An arginine juts from a helix of a bacterial DUF3718 domain-containing protein, in a patch where positive charges lie beside a proline and small alanines. This protein is our target, and the starting design is a 63-residue helical minibinder. Every structure and change in binding here is computed, with nothing measured at the bench.

Target sequence: MKFKTTLVLSTLMSASIFVSMPTLANEQLAASLCDYVAADDKSRLRKKIKESRVKLRNIFSGVTCSGNNLLRHAMVNNADGTGQFMVKKLPKALLAAGGDVDWANSNGHSASPIVASIKARAGI

Starting binder: SQDEVYDYFDRNWNRIKNMSIEEFRQLLEELRRDNPDLGRKFEQMLRAYEQGEGPYFPFLPPQ

Folding the sequences together gives this model.
Amino acid sequence: MKFKTTLVLSTLMSASIFVSMPTLANEQLAASLCDYVAADDKSRLRKKIKESRVKLRNIFSGVTCSGNNLLRHAMVNNADGTGQFMVKKLPKALLAAGGDVDWANSNGHSASPIVASIKARAGI
Amino acid sequence: SQDEVYDYFDRNWNRIKNMSIEEFRQLLEELRRDNPDLGRKFEQMLRAYEQGEGPYFPFLPPQ
Repeated sequence: MKFKTTLVLSTLMSASIFVSMPTLANEQLAASLCDYVAADDKSRLRKKIKESRVKLRNIFSGVTCSGNNLLRHAMVNNADGTGQFMVKKLPKALLAAGGDVDWANSNGHSASPIVASIKARAGI
Repeated sequence: SQDEVYDYFDRNWNRIKNMSIEEFRQLLEELRRDNPDLGRKFEQMLRAYEQGEGPYFPFLPPQ
């Protein structure tokens, strides 16, 4: 019994072209925000948010930077300027519920000025 | 939008963060009269919270 297993090596070429098309603008914004936060570049961070016609509070939950939200990303990079700037822009209810103080305590960032800013603004 | 909810919470945060559930329900009654669109959004959030599906509110117990 001889059946040739003709593996149909289908053309793989065209399928990979379409991977990135639907969500480019939000991903480029997120990457810029992550970079400016980590660099402690408050001027570029503020300018980027303004140019993009977004409010930080509306996009914050949708942005992750190497597995961290933007506040935790600032803590990891000791980016106190951008971190404190973002705390001033975020809603008090979001800061109170975000778990970022507990995360900071568990991850070696309890002394961060960003944590102090969160506690002061949210009354926690 | 939730932006209006957050702005209201920020303006009234010292009052809201310390509310009992009954005081929060009274706030919703005020909002239904004074700002029906915002009152509906608050009511949706409260119903989701009561069903264990909503966002955490610092003044309400975790679900």

The binder's first helix presents Asp3, Asp7 and Asp10 to the target's lysines and arginines. Its Tyr6, Phe9 and Trp13 lie along the target from Pro91 to Ala96, while Tyr56, in a binder loop, rests on target Ala97. All swaps are in the binder, and each trial starts from the best design so far, the baseline.

What's the best estimate: do Asp10 to Gln and Trp13 to Tyr strengthen, weaken or preserve binding? They weaken it greatly, by this estimate. Asp10 forms salt bridges with target Arg57 and Arg121, while Trp13 covers target Lys92, Ala93 and Ala96. Removing the charge and shrinking the ring leaves no reliable pose, and either could be responsible.

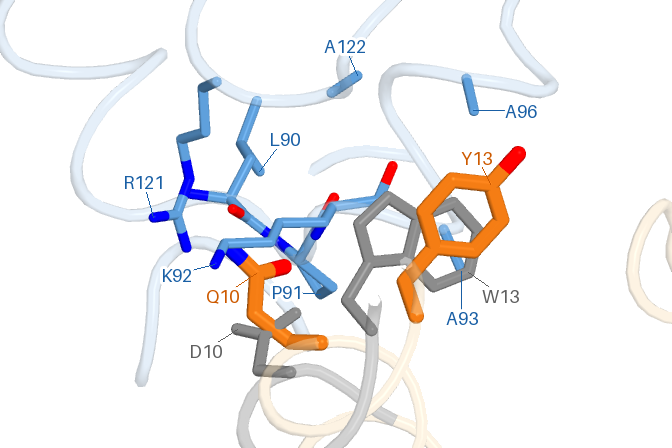
Asp10 to Gln and Trp13 to Tyr, with old side chains gray, new ones orange, and target residues including Lys92, Ala96 and Arg121 blue. Each close-up shows one of several predicted models, with close polar atoms joined by dashes; the description keeps to bonds found in a majority of the models.

If we introduce Tyr6 to Phe and Trp13 to Tyr, does binding go down? Yes, predicted binding drops sharply. Tyr6 sits on target Pro91, and Trp13 hydrogen-bonds to the backbone of target Ala122. The variant cannot be placed with confidence, perhaps because tyrosine cannot match tryptophan's breadth and hydrogen-bond geometry.

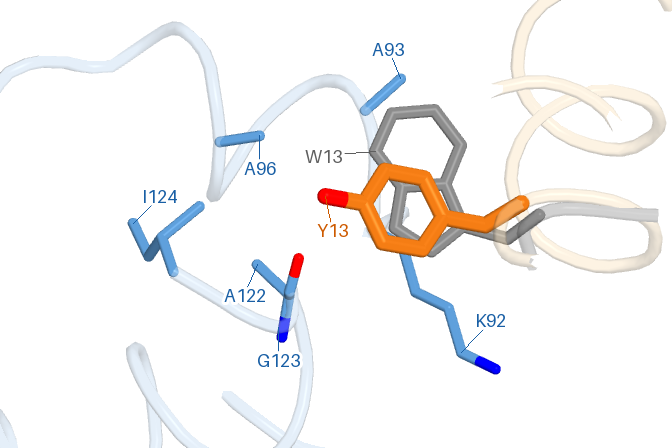
Trp13 to Tyr beside target Lys92, Ala93, Ala96 and Ala122.

Is Leu46 to Tyr enhancing, neutral or detrimental for affinity? Neutral, as modelled. Neither side chain at this third-helix position keeps contact with the target, and the baseline retains leucine.

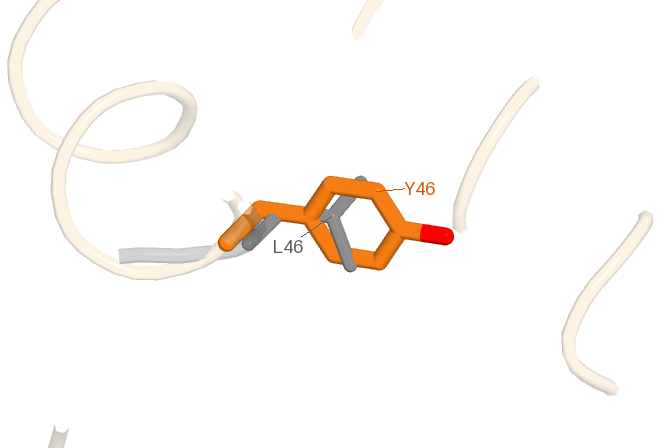
Leu46 to Tyr, with no target residue close enough to draw.

What are Asp3 to Tyr and Asp10 to Tyr likely to do to binding? They are predicted to diminish it severely. Asp3 pairs with target Lys55 and Arg57, and Asp10 with target Arg57 and Arg121. Bulky, neutral rings cannot replace those salt bridges, which may be why no convincing pose emerges.

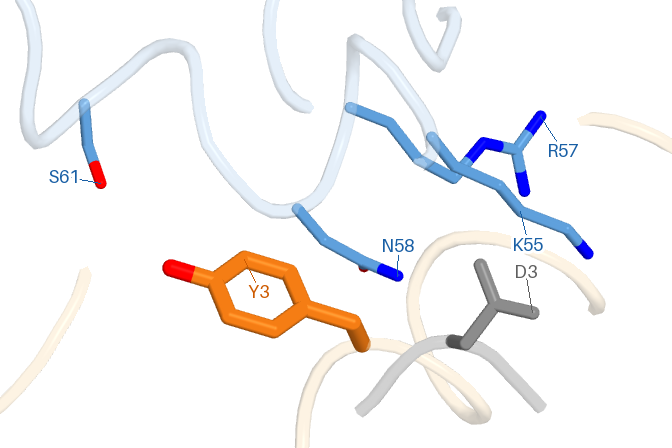
Asp3 to Tyr beside target Lys55, Arg57 and Asn58.

What happens to affinity with Trp13 to Ile and Lys17 to Ser? Predicted affinity falls steeply, and the binder's placement becomes uncertain. Lys17, a helical turn beyond Trp13, only grazes target Gly123. The likelier cost is at position 13, where isoleucine offers neither a flat ring nor a side-chain hydrogen bond to target Ala122.

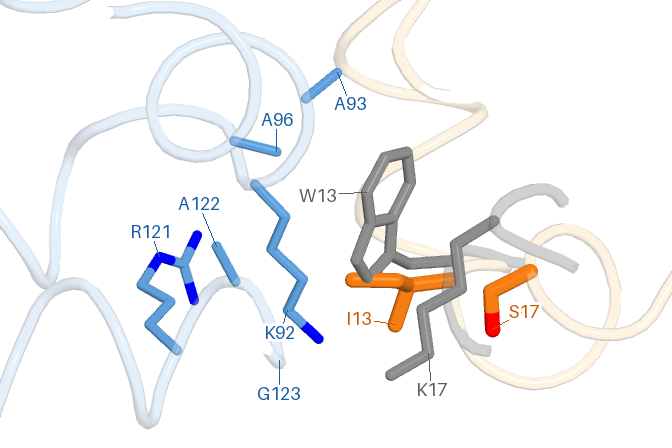
Trp13 to Ile and Lys17 to Ser near target Lys92, Ala122 and Gly123.

Do Tyr6 to Ile and Asp10 to Tyr help or hurt? They hurt predicted binding badly, leaving no dependable pose. The ring on target Pro91 goes, along with the charge facing target Arg57 and Arg121. Losing Asp10 is a recurring suspect, though this trial cannot separate the swaps.

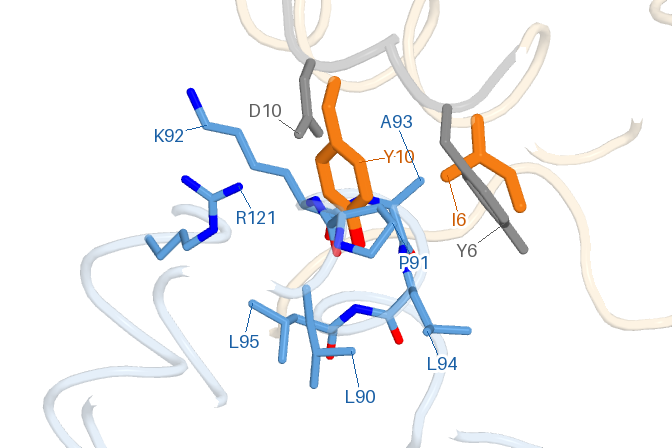
Tyr6 to Ile and Asp10 to Tyr near target Pro91, Lys92 and Arg121.

Would you expect Tyr6 to Phe and Phe57 to Pro to strengthen, weaken or preserve binding? They preserve it, by this estimate, and the baseline stays. Phe6 keeps target Pro91 and adds Arg57, while loop position 57 of the binder makes no lasting contact. The pose shifts: Lys17 gains a hydrogen bond to the backbone of target Gly123, but Phe9 and Tyr56 leave target Ala93 and Ala97. Tyr6's hydroxyl looks dispensable, which points to Trp13 as the second trial's problem.

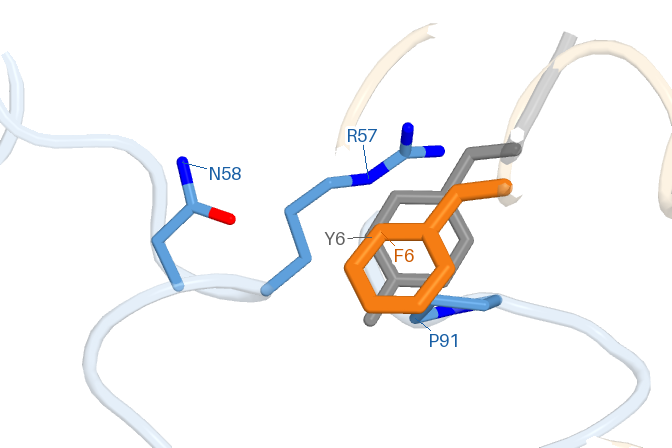
Tyr6 to Phe beside target Arg57, Asn58 and Pro91.

If we introduce Pro55 to Ser and Pro58 to Ser, does binding go down? No, it is predicted to go up, and both join the baseline. The serines only brush target Ala97, but Tyr56 moves from there onto target Ala93 and Leu94. Lys17 gains its hydrogen bond to target Gly123, while Phe9 leaves target Ala93. Removing rigid prolines may let the loop seat its tyrosine better.

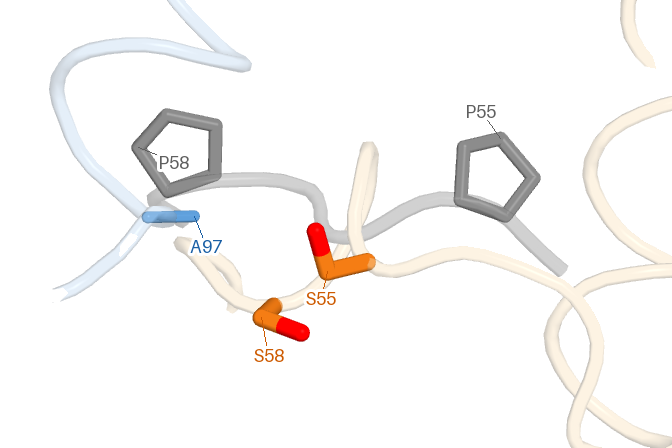
Pro55 to Ser and Pro58 to Ser near target Ala97.

Taken together, are Phe9 to Met, Glu29 to Arg, Glu43 to Gln and Pro62 to Gln enhancing, neutral or detrimental? Enhancing, in the prediction, and all are carried forward. Met9 skims target Ala93, which Phe9 no longer holds. The others, in the second helix, third helix and tail, have no steady target contact before or after, so contacts explain little here.

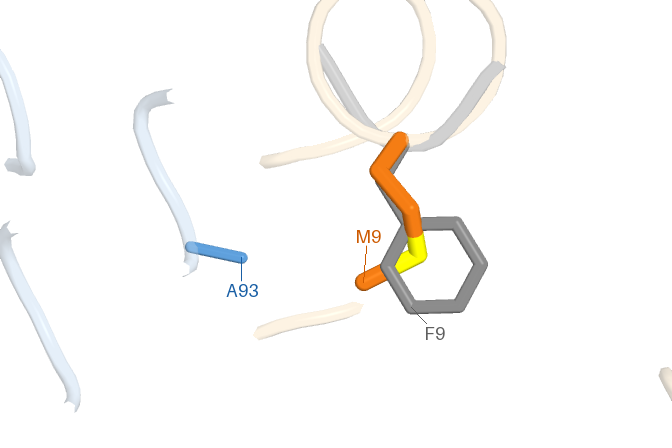
Phe9 to Met beside target Ala93.

What's Asn35 to Glu likely to do to binding? It is expected to enhance it, and Glu35 enters the baseline. Neither residue at this loop position engages the target. Extra negative charge might suit a positive site from a distance, but no contact accounts for the gain.

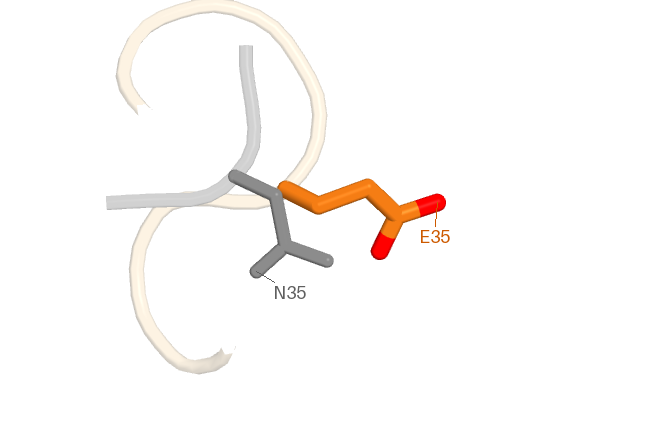
Asn35 to Glu, with no target residue within drawing range.

What happens to affinity when Asp10 to Ala and Lys17 to Arg are introduced? Computed affinity plunges, with no trustworthy pose. In this baseline, Asp10 pairs with target Arg121 and hydrogen-bonds to the backbone of target Lys92, and a methyl side chain can do neither. Arg17 keeps the charge of the lysine that reaches target Gly123, but may also contribute.

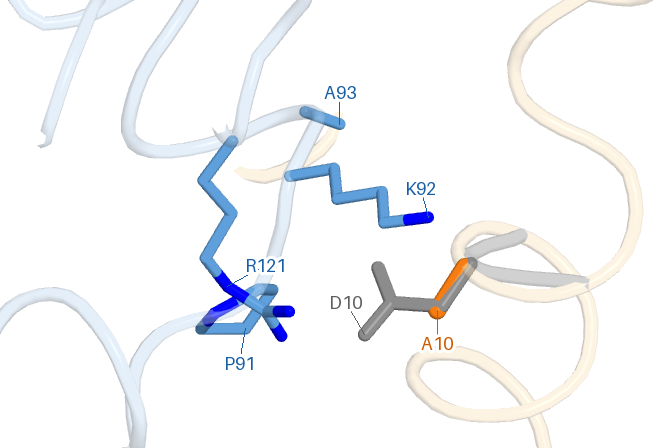
Asp10 to Ala beside target Lys92 and Arg121.

Do Lys17 to Arg and Ser58 to Pro help or hurt? They hurt considerably, as modelled. Arg17 keeps the hydrogen bond to target Gly123, and Pro58 presses against target Ala96 and Ala97. However, Tyr56 loses target Ala93 and Leu94, and nearby Phe59 loses target Ala93. Proline may pull the loop's rings out of position, though arginine is not cleared.

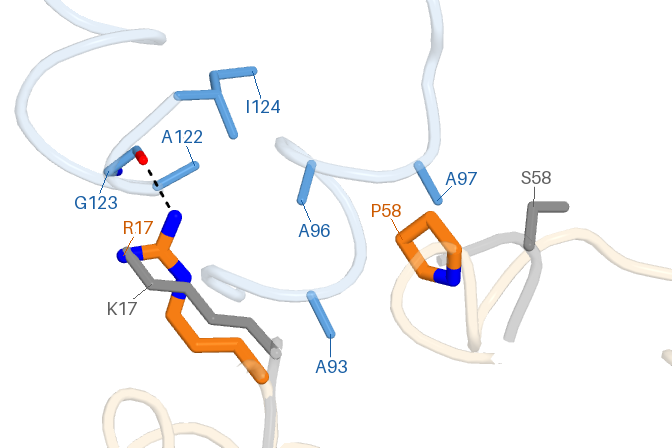
Lys17 to Arg and Ser58 to Pro near target Ala96, Ala97 and Gly123.

Do Asn18 to Gly and Phe42 to Met strengthen, weaken or preserve binding? They strengthen it, by this estimate, and both are kept. These positions, in the first and third helices, make no sustained target contact in either form. The benefit might come from how the binder folds, but the interface offers no explanation.

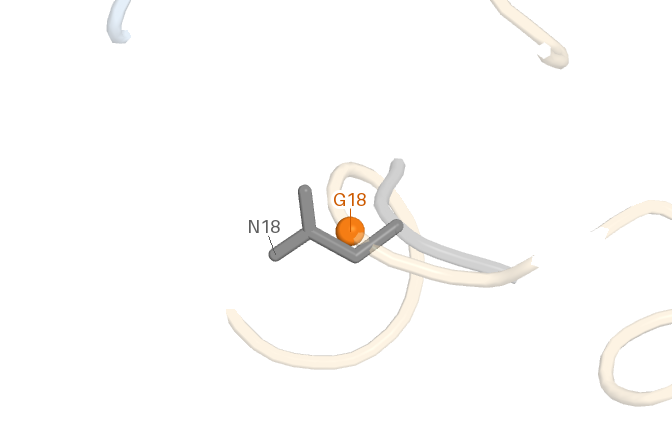
Asn18 to Gly, with no target residue near enough to show.

If we introduce Gln2 to Phe, Tyr6 to Met, Ser58 to Thr and Phe59 to Gln, does binding go down? Yes, modelled binding drops a long way, and the pose changes. Phe2 settles on target Asn58, which Gln2 only grazes, while Met6 keeps target Pro91 but loses Arg57. The loop gives up Ser58's hydrogen bond to the backbone of target Ala97 and Phe59's contact with target Ala93. Together, those losses probably outweigh the new packing.

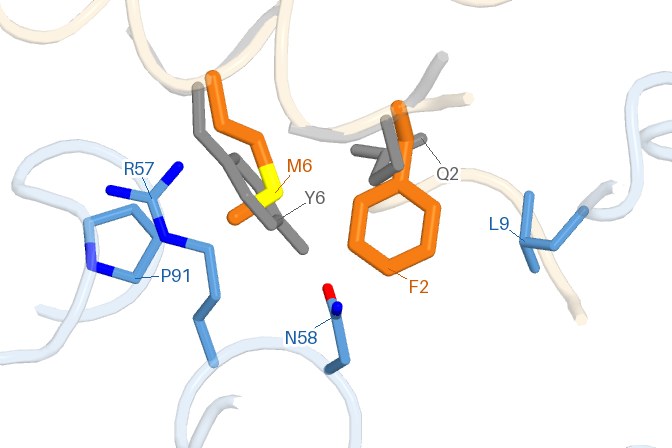
Tyr6 to Met and Gln2 to Phe near target Arg57, Asn58 and Pro91.

How would you classify Asp3 to Met, Asp7 to Asn, Asp10 to Gly and Ser55 to Ala: enhancing, neutral or detrimental? Strongly detrimental to predicted affinity, with no clear pose. Ser55 has only a faint contact with target Ala97. The likelier cause is stripping the first helix of the acids that pair with target Lys55, Arg57 and Arg121.

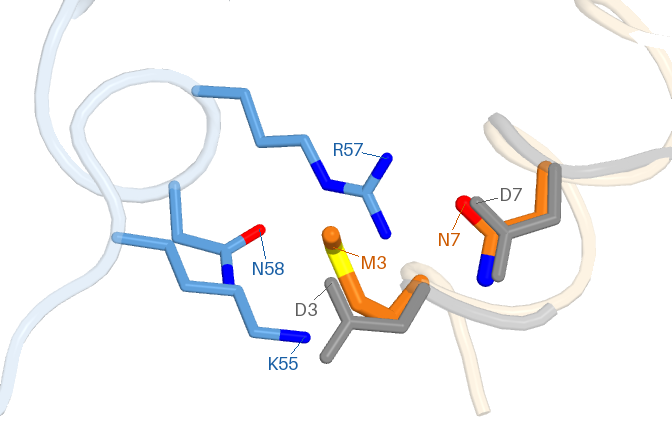
Asp3 to Met and Asp7 to Asn beside target Lys55, Arg57 and Asn58.

What are Tyr6 to Phe and Asp10 to Pro likely to do to binding? Diminish it greatly, the prediction says, with no reliable placement. Phenylalanine keeps a ring for target Arg57 and Pro91 and is tolerated in an earlier trial, so suspicion falls on proline. It removes the salt bridge to target Arg121 and may kink the helix.

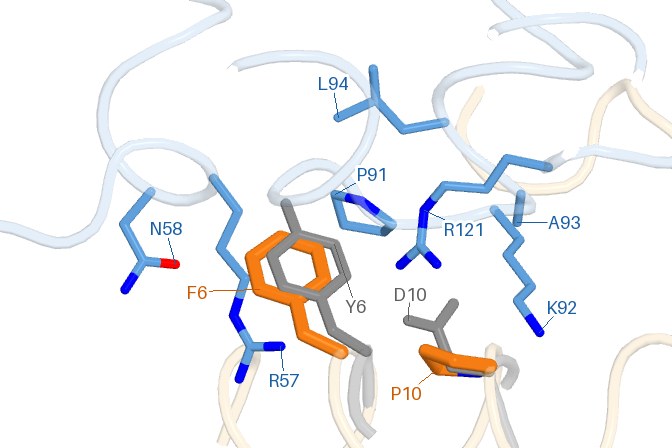
Tyr6 to Phe and Asp10 to Pro near target Arg57, Pro91, Lys92 and Arg121.

What happens to affinity with Ser20 to Thr and Tyr56 to Ala? Predicted affinity falls sharply. Loop position 20 stays out of the interface, while Ala56 scarcely reaches target Ala93 and Leu94, where tyrosine rests. Tyr6 picks up target Leu94 and Ser58 leans on target Ala97, but these apparently cannot make up for the missing ring.

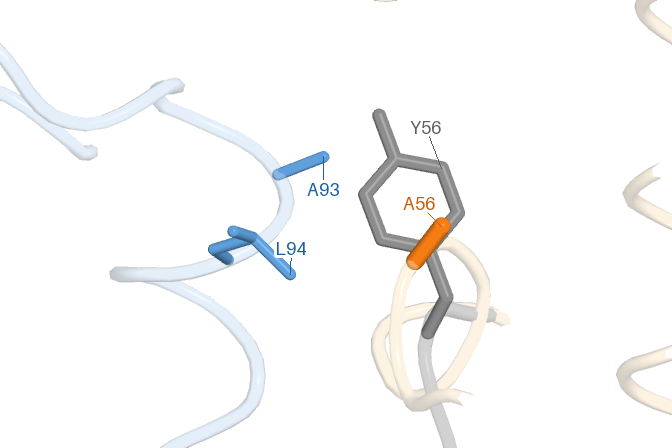
Tyr56 to Ala beside target Ala93 and Leu94.

Do Gln2 to Leu, Asp3 to Glu, Lys17 to Glu and Phe59 to Val help or hurt? They hurt computed binding severely, leaving the pose unresolved. Gln2 only brushes target Asn58, but the longer Glu3 may fit poorly among target Lys55, Arg57 and Asn58. Glu17 cannot donate lysine's hydrogen bond to target Gly123, and Val59 offers less surface to target Ala93. Any of these could contribute.

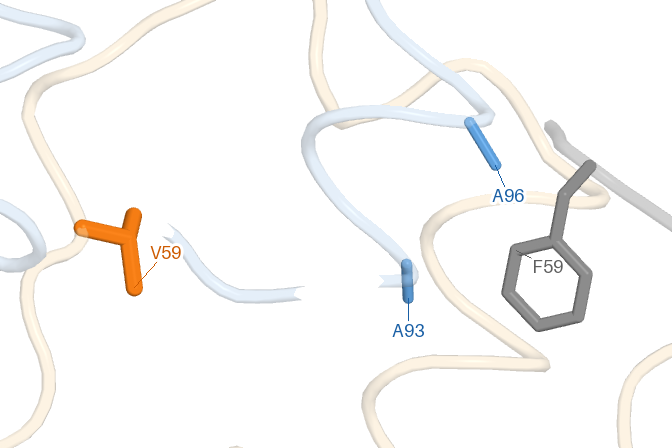
Phe59 to Val beside target Ala93 and Ala96.

The best design is the baseline from the thirteenth trial, predicted to bind far better than the start. It carries Met9, Gly18, Arg29, Glu35, Met42, Gln43, Ser55, Ser58 and Gln62.

Final binder: SQDEVYDYMDRNWNRIKGMSIEEFRQLLRELRRDEPDLGRKMQQMLRAYEQGEGSYFSFLPQQ

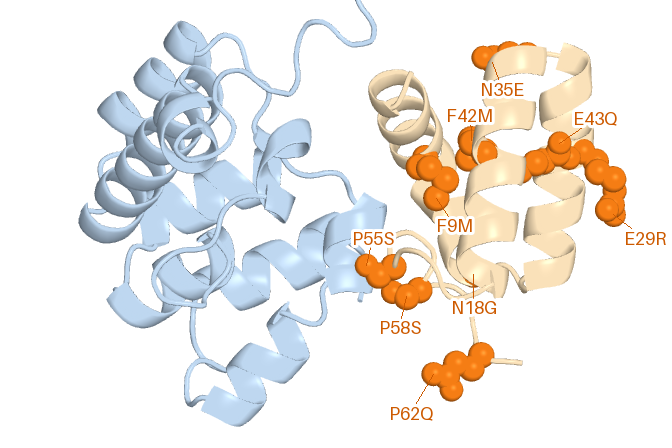
The final complex, with the target pale blue, the binder pale orange, and side chains that differ from the start as orange spheres.

The predictions favor a binder helix with an acidic face: Asp3 and Asp7 for target Lys55 and Arg57, and Asp10 for target Arg121 and the Lys92 backbone. Alongside these, they favor tyrosine or phenylalanine at position 6 over target Pro91, and the broad Trp13 across target Lys92, Ala93 and Ala96, with Lys17 donating a hydrogen bond to target Gly123.

In the binder's loop, they favor serines at 55 and 58, with the rings of Tyr56 and Phe59 covering the patch at target Ala93 and Leu94. Swaps outside the interface can help too, for reasons the contacts leave open. The things to avoid are replacing Asp10, shrinking Trp13 or the loop's contacting rings, and restoring proline at 58, though each warning rests on swaps made in combination.